# Designing a minibinder against a putative DNA binding protein from Halobacteria

The target was a putative DNA binding protein from Halobacteria, or possibly one domain of it: MSVIVEFQVPSADFRLGEILRVEGVSSIELESLVPVGQATVPLFWVYDTTDESFVASVEEHPDVNKTATIDTLDDRALFKLDWDANQDRIFAGIDEYDGQLLSALGTPDVWEFELRFQAHADLSEFTNHCESGGISVDIIRVYRPTEPDSGPWHGLTNRQREALTLAVRSGYYSIPRGCTTKDIAADLGISDQAVTERLRRAIASLATNTLITAE

The starting binder was: RSRRDRDREFLEFLRRIRRLFRRLFDILLYLGGPVSESTVRGFLGAVFDEVVEQYPGFDESNERYFVSLFFRLLRRFREERREAEEEEEEQ

Every structure and outcome here is a model's prediction, and none has been tested experimentally.

## 1. Positions 7 and 20

We begin in the binder's first helix, with aspartate 7 to tyrosine and leucine 20 to methionine. Asp7 had hydrogen-bonded to the target's Thr107, while Leu20 lay against its Ala207, Thr210 and Leu211.

Predicted affinity decreased relative to the running best, here the starting design. Tyr7 only grazed the target's Ser26, and Met20 no longer reached Ala207. Either loss could have been responsible.

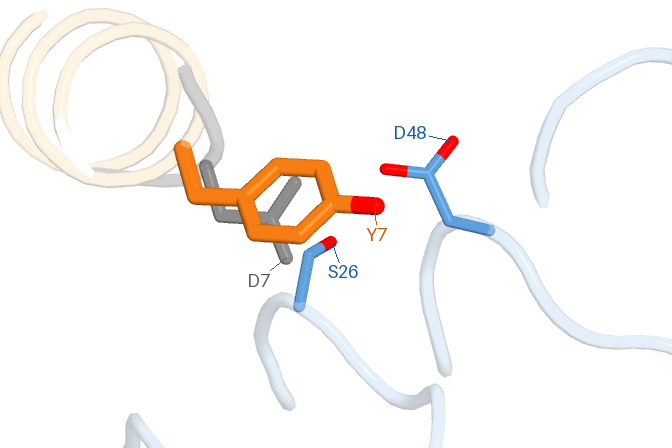
Aspartate 7 to tyrosine near the target's Ser26 and Asp48, with the old binder overlaid on the new pose, the old side chain gray, the new orange and target residues blue. Throughout, dashed lines are the polar contacts of just the one model drawn; some don't hold up in repeat predictions, and the text doesn't count them.

## 2. Positions 8 and 55

Next came arginine 8 to valine and tyrosine 55 to leucine. Arg8 had brushed the target's Gln8 and Val110, and Tyr55, in a loop, its Ala207, Leu211 and Ile212.

Checked in silico, the pair looked like a wash and was dropped. Leu55 settled against Leu211, but Val8 stayed marginal, suggesting that neither position bore much weight in this pose.

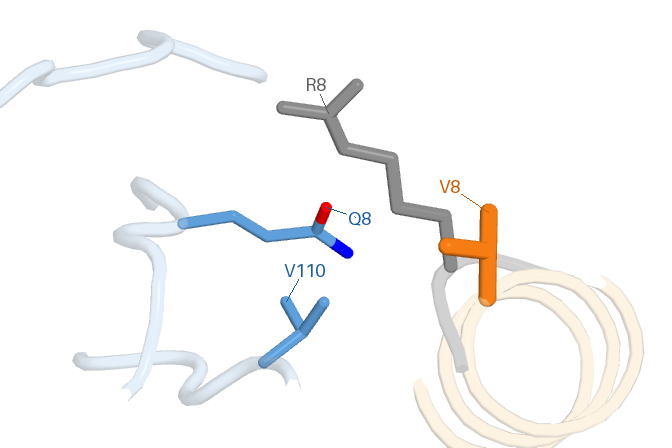
Arginine 8 to valine, with the target's Gln8 and Val110.

## 3. Position 47

In the binder's second helix, Val47 rested on the target's Ile203. This mutant changed valine 47 to phenylalanine.

According to the prediction, it bound worse than the running best. No reliable pose emerged, so we can only suspect that the ring was too bulky against the target's helix.

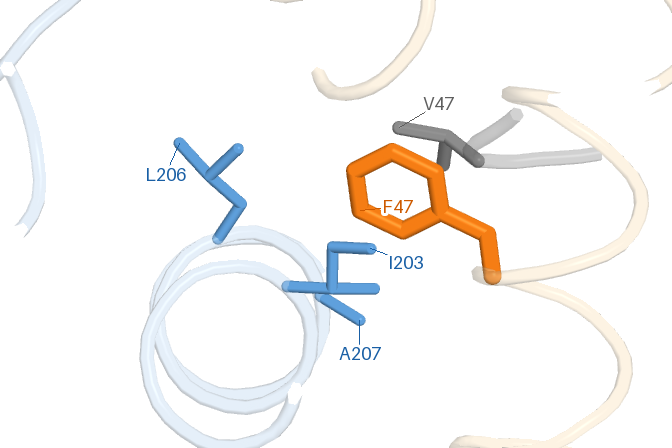
Valine 47 to phenylalanine, with the target's Ile203, Leu206 and Ala207.

## 4. Position 24

Back in the first helix, we have leucine 24 to phenylalanine. The leucine had just reached the target's Leu206.

The binder bearing this substitution was predicted to stick less well than the running best. Again its placement was uncertain. A light contact need not mean spare room, and the ring may have disturbed the binder's own packing.

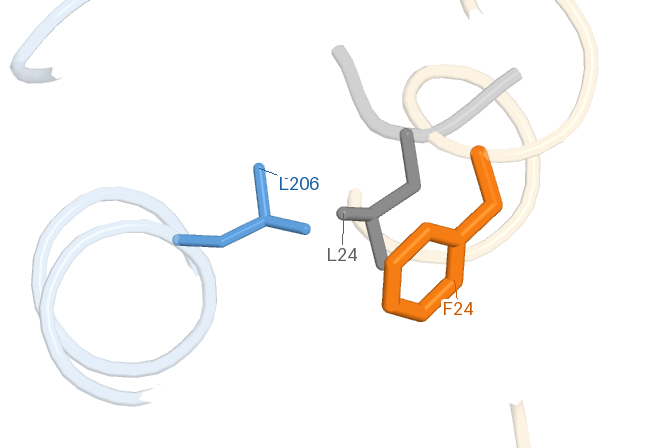
Leucine 24 to phenylalanine, with the target's Leu206.

## 5. Position 16

The binder's Arg16 leaned on the target's Leu211 and hydrogen-bonded to the backbone of Thr213. Here the substitution was arginine 16 to alanine.

It did not alter predicted binding, and the arginine stayed. Alanine still touched Leu211, so the lost hydrogen bond was probably worth little.

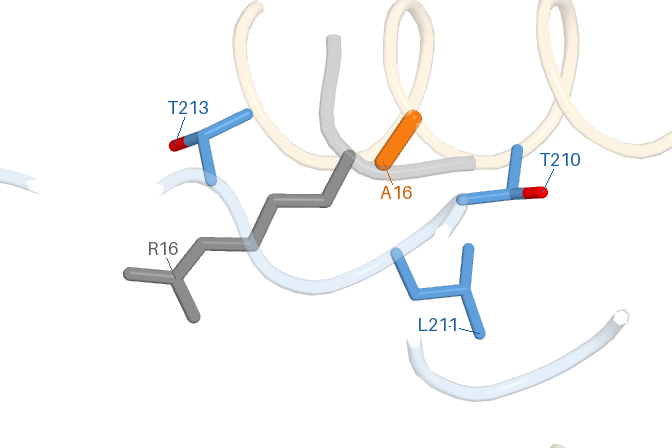
Arginine 16 to alanine, with the target's Thr210, Leu211 and Thr213.

## 6. Position 39

Now consider threonine 39 to serine, in the second helix, where the threonine had sat against the target's Val168.

Assessed computationally, the mutant outperformed the running best and replaced it. Ser39 hydrogen-bonded to the backbone of Val168, and the binder's Phe43 gained contact with the target's Leu206. Removing a methyl group perhaps let the hydroxyl and the surrounding helix seat more closely.

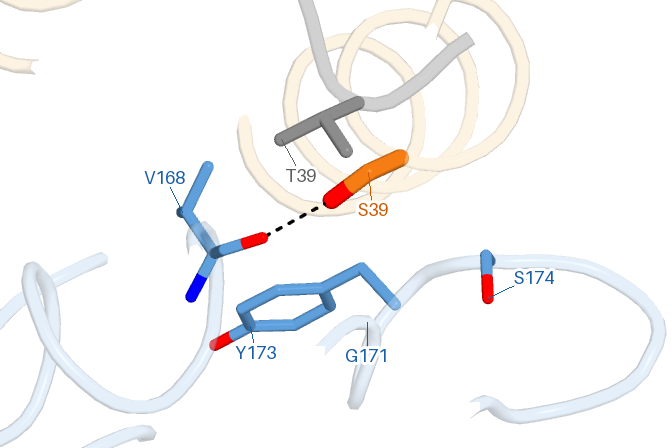
Threonine 39 to serine, with the target's Val168, Gly171, Tyr173 and Ser174.

## 7. Positions 21 and 23

This mutant combined phenylalanine 21 to histidine with arginine 23 to lysine. Phe21 had touched the target's Leu33. Arg23 had hydrogen-bonded to its Thr210 and the backbone of Pro152 and His154, and lain against Leu206.

Predicted affinity matched the running best, which stood. His21 lost its contact, while Lys23 gave up the backbone bonds but held Pro152, Leu206 and Thr210. The lost interactions were apparently dispensable here.

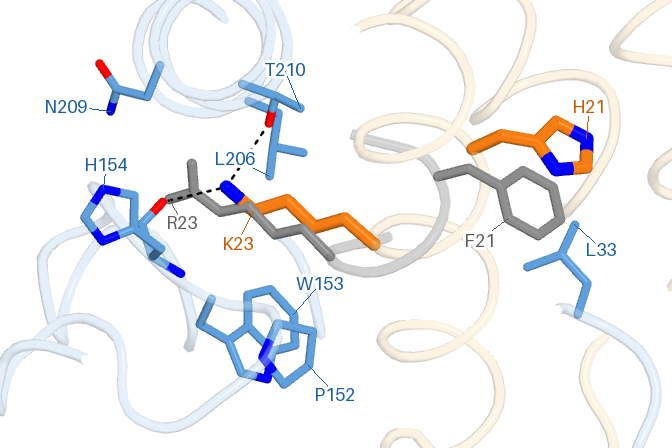
Arginine 23 to lysine and phenylalanine 21 to histidine, with target residues including Leu33, Pro152, Leu206 and Thr210.

## 8. Positions 18 and 51

Then came arginine 18 to valine and valine 51 to tryptophan. Arg18 had lain across the target's strand residues Ser103 and Leu105, and Val51 against its Leu211.

In silico, this looked like a downgrade. Val18 made no lasting contact, although Trp51 reached both Ala207 and Leu211. The shorter reach at 18 or the added bulk at 51 could explain the result.

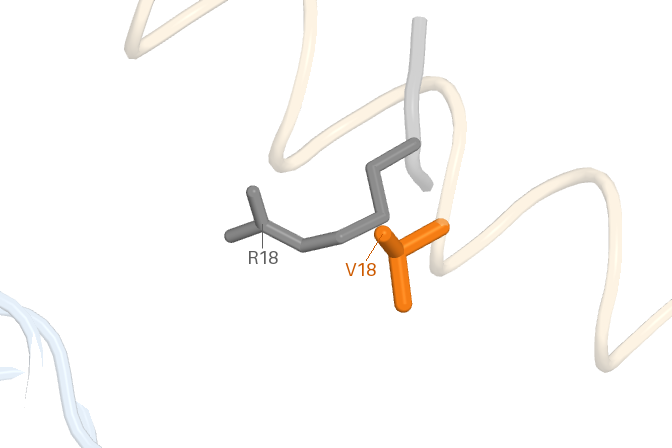
Arginine 18 to valine, with the old binder overlaid on the new pose and no target residue near enough to draw.

## 9. Positions 23, 34 and 65

Here we have arginine 23 to glutamine, proline 34 to glycine and tyrosine 65 to arginine. Arg23 had bonded to the target's Pro152, His154 and Thr210. Pro34, in a loop, had no regular partner, and Tyr65, in the third helix, touched the target's Trp45 and Leu73.

According to the prediction, this mutant bound better than the running best, and all three substitutions were carried forward. Gln23 kept the backbone hydrogen bonds without a charge, and Gly34 stayed clear of the target. Arg65 formed a salt bridge with the target's Asp75, despite its Arg76 nearby. That bridge may have helped, but we cannot divide the credit.

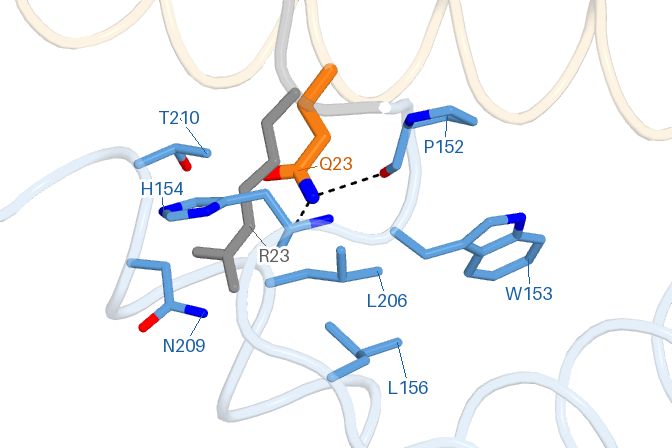
Arginine 23 to glutamine, with target residues including Pro152, His154, Leu206 and Thr210.

## 10. Positions 19, 31 and 77

The next substitutions were arginine 19 to asparagine, leucine 31 to aspartate and phenylalanine 77 to tryptophan. Arg19 had formed a salt bridge with the target's Glu114. Leu31 had nestled among its Trp153, Thr165 and Val168, and Phe77 had touched its Val34.

This binder was predicted to stick far worse than the running best. None of the new residues held a contact, and the pose shifted. Putting a charge into Leu31's largely nonpolar site was a plausible cause, though not an isolated one.

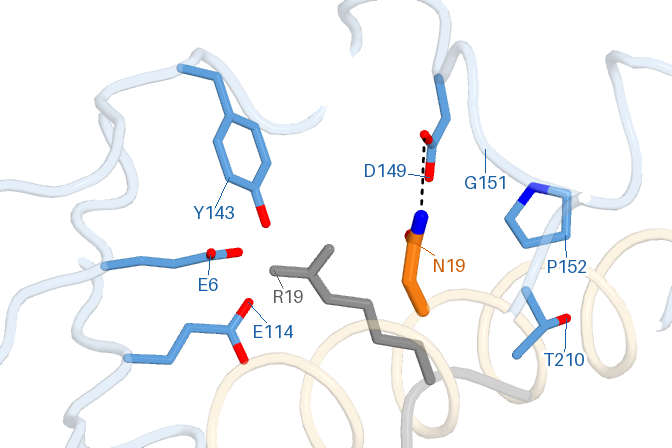
Arginine 19 to asparagine, with target residues including Glu6, Glu114, Tyr143 and Thr210.

## 11. Positions 7, 18 and 21

Along the first helix, this mutant changed aspartate 7 to asparagine, arginine 18 to glutamine and phenylalanine 21 to methionine. By now Asp7 only skimmed the target's Ser26, while Arg18 touched its Ser103 and Phe21 its Leu33.

Together they left predicted binding about the same and were not kept. Asn7 had no partner, Gln18 found the target's Glu29 and the backbone of Leu30, and Met21 retained Leu33. This looked like an even exchange of modest contacts.

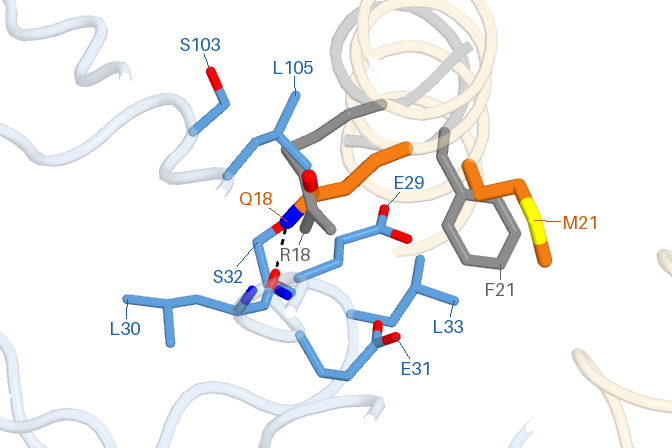
Arginine 18 to glutamine and phenylalanine 21 to methionine, with target residues including Glu29, Leu30, Leu33 and Ser103.

## 12. Positions 14 and 69

We turn to leucine 14 to methionine and leucine 69 to lysine. Leu14, in the first helix, had pressed on the target's Glu29, and Leu69, in the third, on its Trp45.

In the model, this mutant outperformed the running best and took its place. The pose shifted: Met14 lay on the target's Leu105, Lys69 formed a salt bridge with Glu29, and the binder's Arg3 and Asp7 engaged the target's loop at Thr107 and Asp109. Giving Glu29 a positive partner in place of a leucine probably suited it, although neither substitution was tried alone.

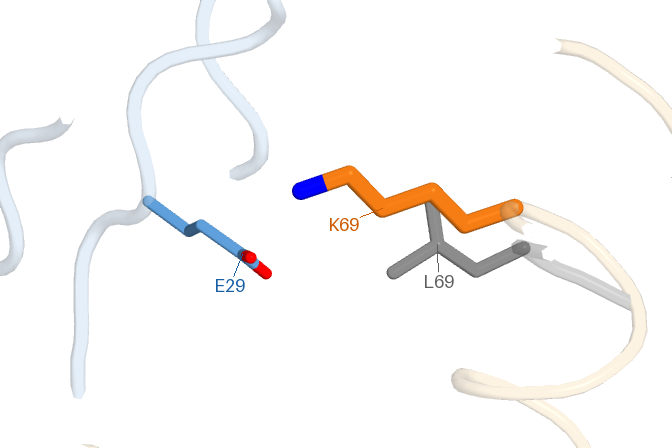
Leucine 69 to lysine beside the target's Glu29, with the old binder overlaid on the new pose.

## 13. Positions 7, 19 and 43

This mutant carried aspartate 7 to asparagine, arginine 19 to tyrosine and phenylalanine 43 to leucine. Asp7 now hydrogen-bonded to the target's Thr107 and the backbone of Asp109, and Arg19 paired with its Glu6. Phe43 spanned its Leu164, Val168, Tyr173, Ile203 and Leu206.

Predicted affinity fell below the running best. Asn7 let go of the loop, Tyr19 traded the salt bridge for hydrogen bonds to the target's Glu114 and Tyr143, and Leu43 kept only Val168 and Tyr173. Any of these might have contributed.

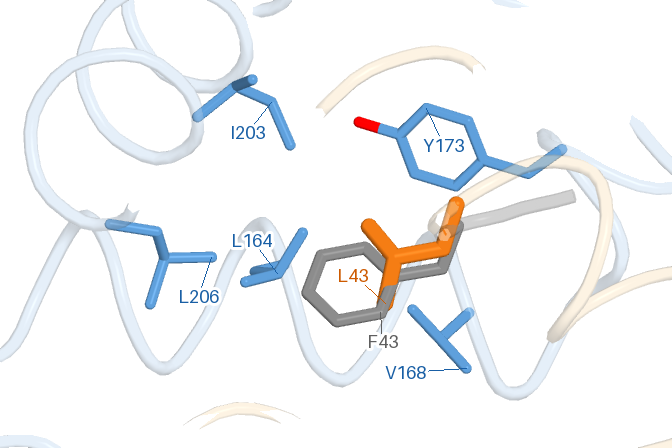
Phenylalanine 43 to leucine, with the target's Leu164, Val168, Tyr173, Ile203 and Leu206.

## 14. Position 31

Here the only substitution was leucine 31 to arginine. The leucine had fitted against the target's Trp153, Thr165 and Val168, with its backbone hydrogen-bonded to Arg169.

Checked in silico, it looked like a major downgrade. Arg31 abandoned that site and merely brushed the like-charged Arg169. Taken with the earlier aspartate, this suggests that the site disfavored charge of either sign.

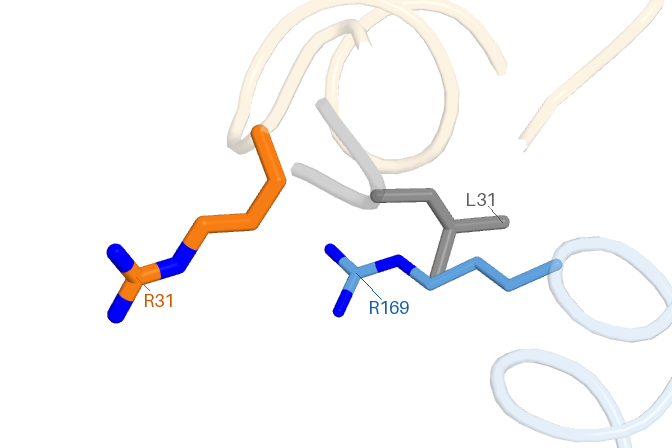
Leucine 31 to arginine beside the target's Arg169, with the old binder overlaid on the new pose.

## 15. Positions 7 and 89

Now aspartate 7 to asparagine was paired with glutamate 89 to aspartate. Asp7 had gripped the target's Thr107 and the backbone of Asp109, while Glu89 had no steady partner.

According to the prediction, the mutant bound worse than the running best. Asn7 hydrogen-bonded to Asp109 but lost Thr107, and Asp89 remained unengaged. Position 7 was the likelier cause: asparagine had been tolerated when Asp7 was nearly idle, but this pose seemed to depend on the aspartate's hydrogen bonds.

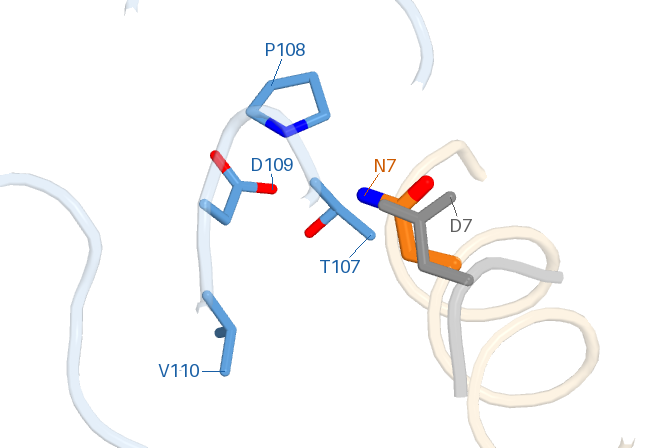
Aspartate 7 to asparagine, with the target's Thr107, Pro108, Asp109 and Val110.

## 16. Positions 8, 30 and 43

Next we have arginine 8 to glutamine, tyrosine 30 to proline and phenylalanine 43 to leucine. Arg8 had bonded to the target's Gln8 and Asp138, Tyr30 had rested on its Trp153, and Phe43 had covered the nonpolar patch around its Val168.

This binder was expected to stick much less well than the running best. Its Gln8 lost the salt bridge to Asp138, Pro30 lost Trp153, and Leu43 held only the target's Tyr173. Proline may also have distorted the first helix just before Leu31.

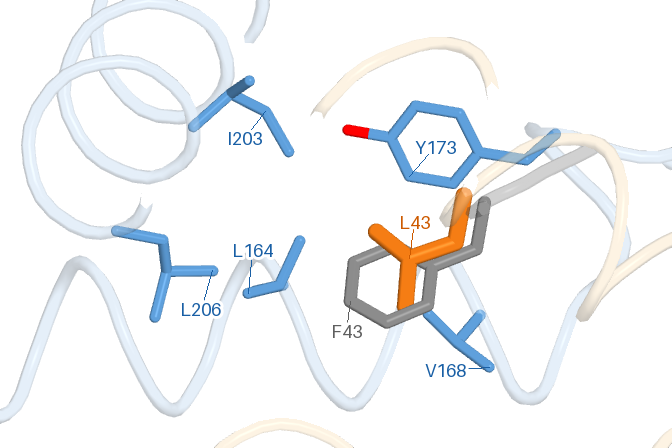
Phenylalanine 43 to leucine, with the target's Leu164, Val168, Tyr173, Ile203 and Leu206.

## 17. Positions 6, 43 and 68

This mutant joined arginine 6 to tyrosine, phenylalanine 43 to leucine and serine 68 to aspartate. Arg6 had no stable contact, Phe43 filled the same patch, and Ser68 lightly touched the target's Arg76.

Predicted binding was essentially unchanged, and the running best stood. Tyr6 stayed free, Leu43 touched only the target's Val168 and Tyr173, and Asp68 formed a salt bridge with Arg76. Either that bridge offset the lost packing, or leucine cost little and the earlier declines came from its companions.

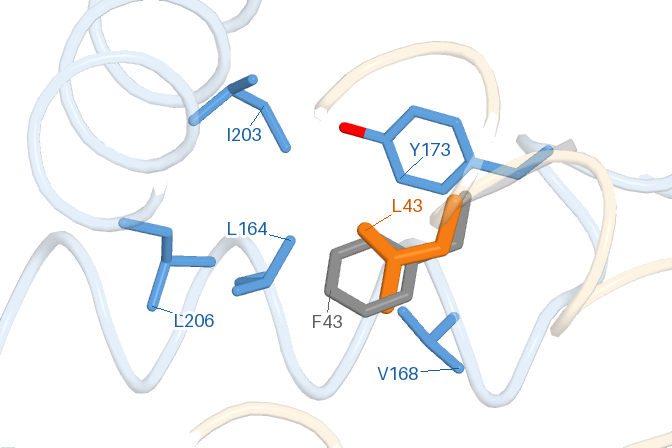
Phenylalanine 43 to leucine, with the target's Leu164, Val168, Tyr173, Ile203 and Leu206.

## What this target wants

The best design overall was mutant 12, with a confidently modelled interface and predicted binding far better than at the start. It carried Met14, Gln23, Gly34, Ser39, Arg65 and Lys69: RSRRDRDREFLEFMRRIRRLFRQLFDILLYLGGGVSESSVRGFLGAVFDEVVEQYPGFDESNERRFVSKFFRLLRRFREERREAEEEEEEQ

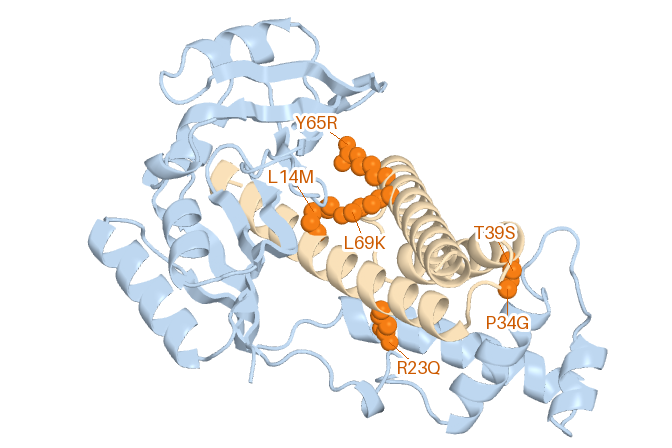
The whole final complex, with the target pale blue, the binder pale orange and side chains that differ from the start as orange spheres.

So what did the predictions favor? On the target's helical side, they favored nonpolar side chains of the right size. The clearest case was the binder's Leu31, against the target's Trp153, Thr165 and Val168. The binder's Val47 suited the target's Ile203, and its Phe43 covered the adjoining patch, although leucine there was tolerated in one combination. At binder position 39, a small serine bonding to the target's backbone was preferred to threonine.

Across the target's strands and loops, the favored design placed the binder's Leu11 and Met14 on Leu105, amid polar pairings. Binder Asp7 hydrogen-bonded to target Thr107, Arg19 met Glu6, Lys69 met Glu29, Arg65 met Asp75, and Gln23 held the backbone of Pro152 and His154. Support for these came from combined substitutions or modelled contacts, so their individual worth remained uncertain.

The predictions argued against charge at binder position 31 and phenylalanine at 24 or 47. Less directly, they cautioned against proline at 30, and against replacing Asp7 once it had engaged the target's loop.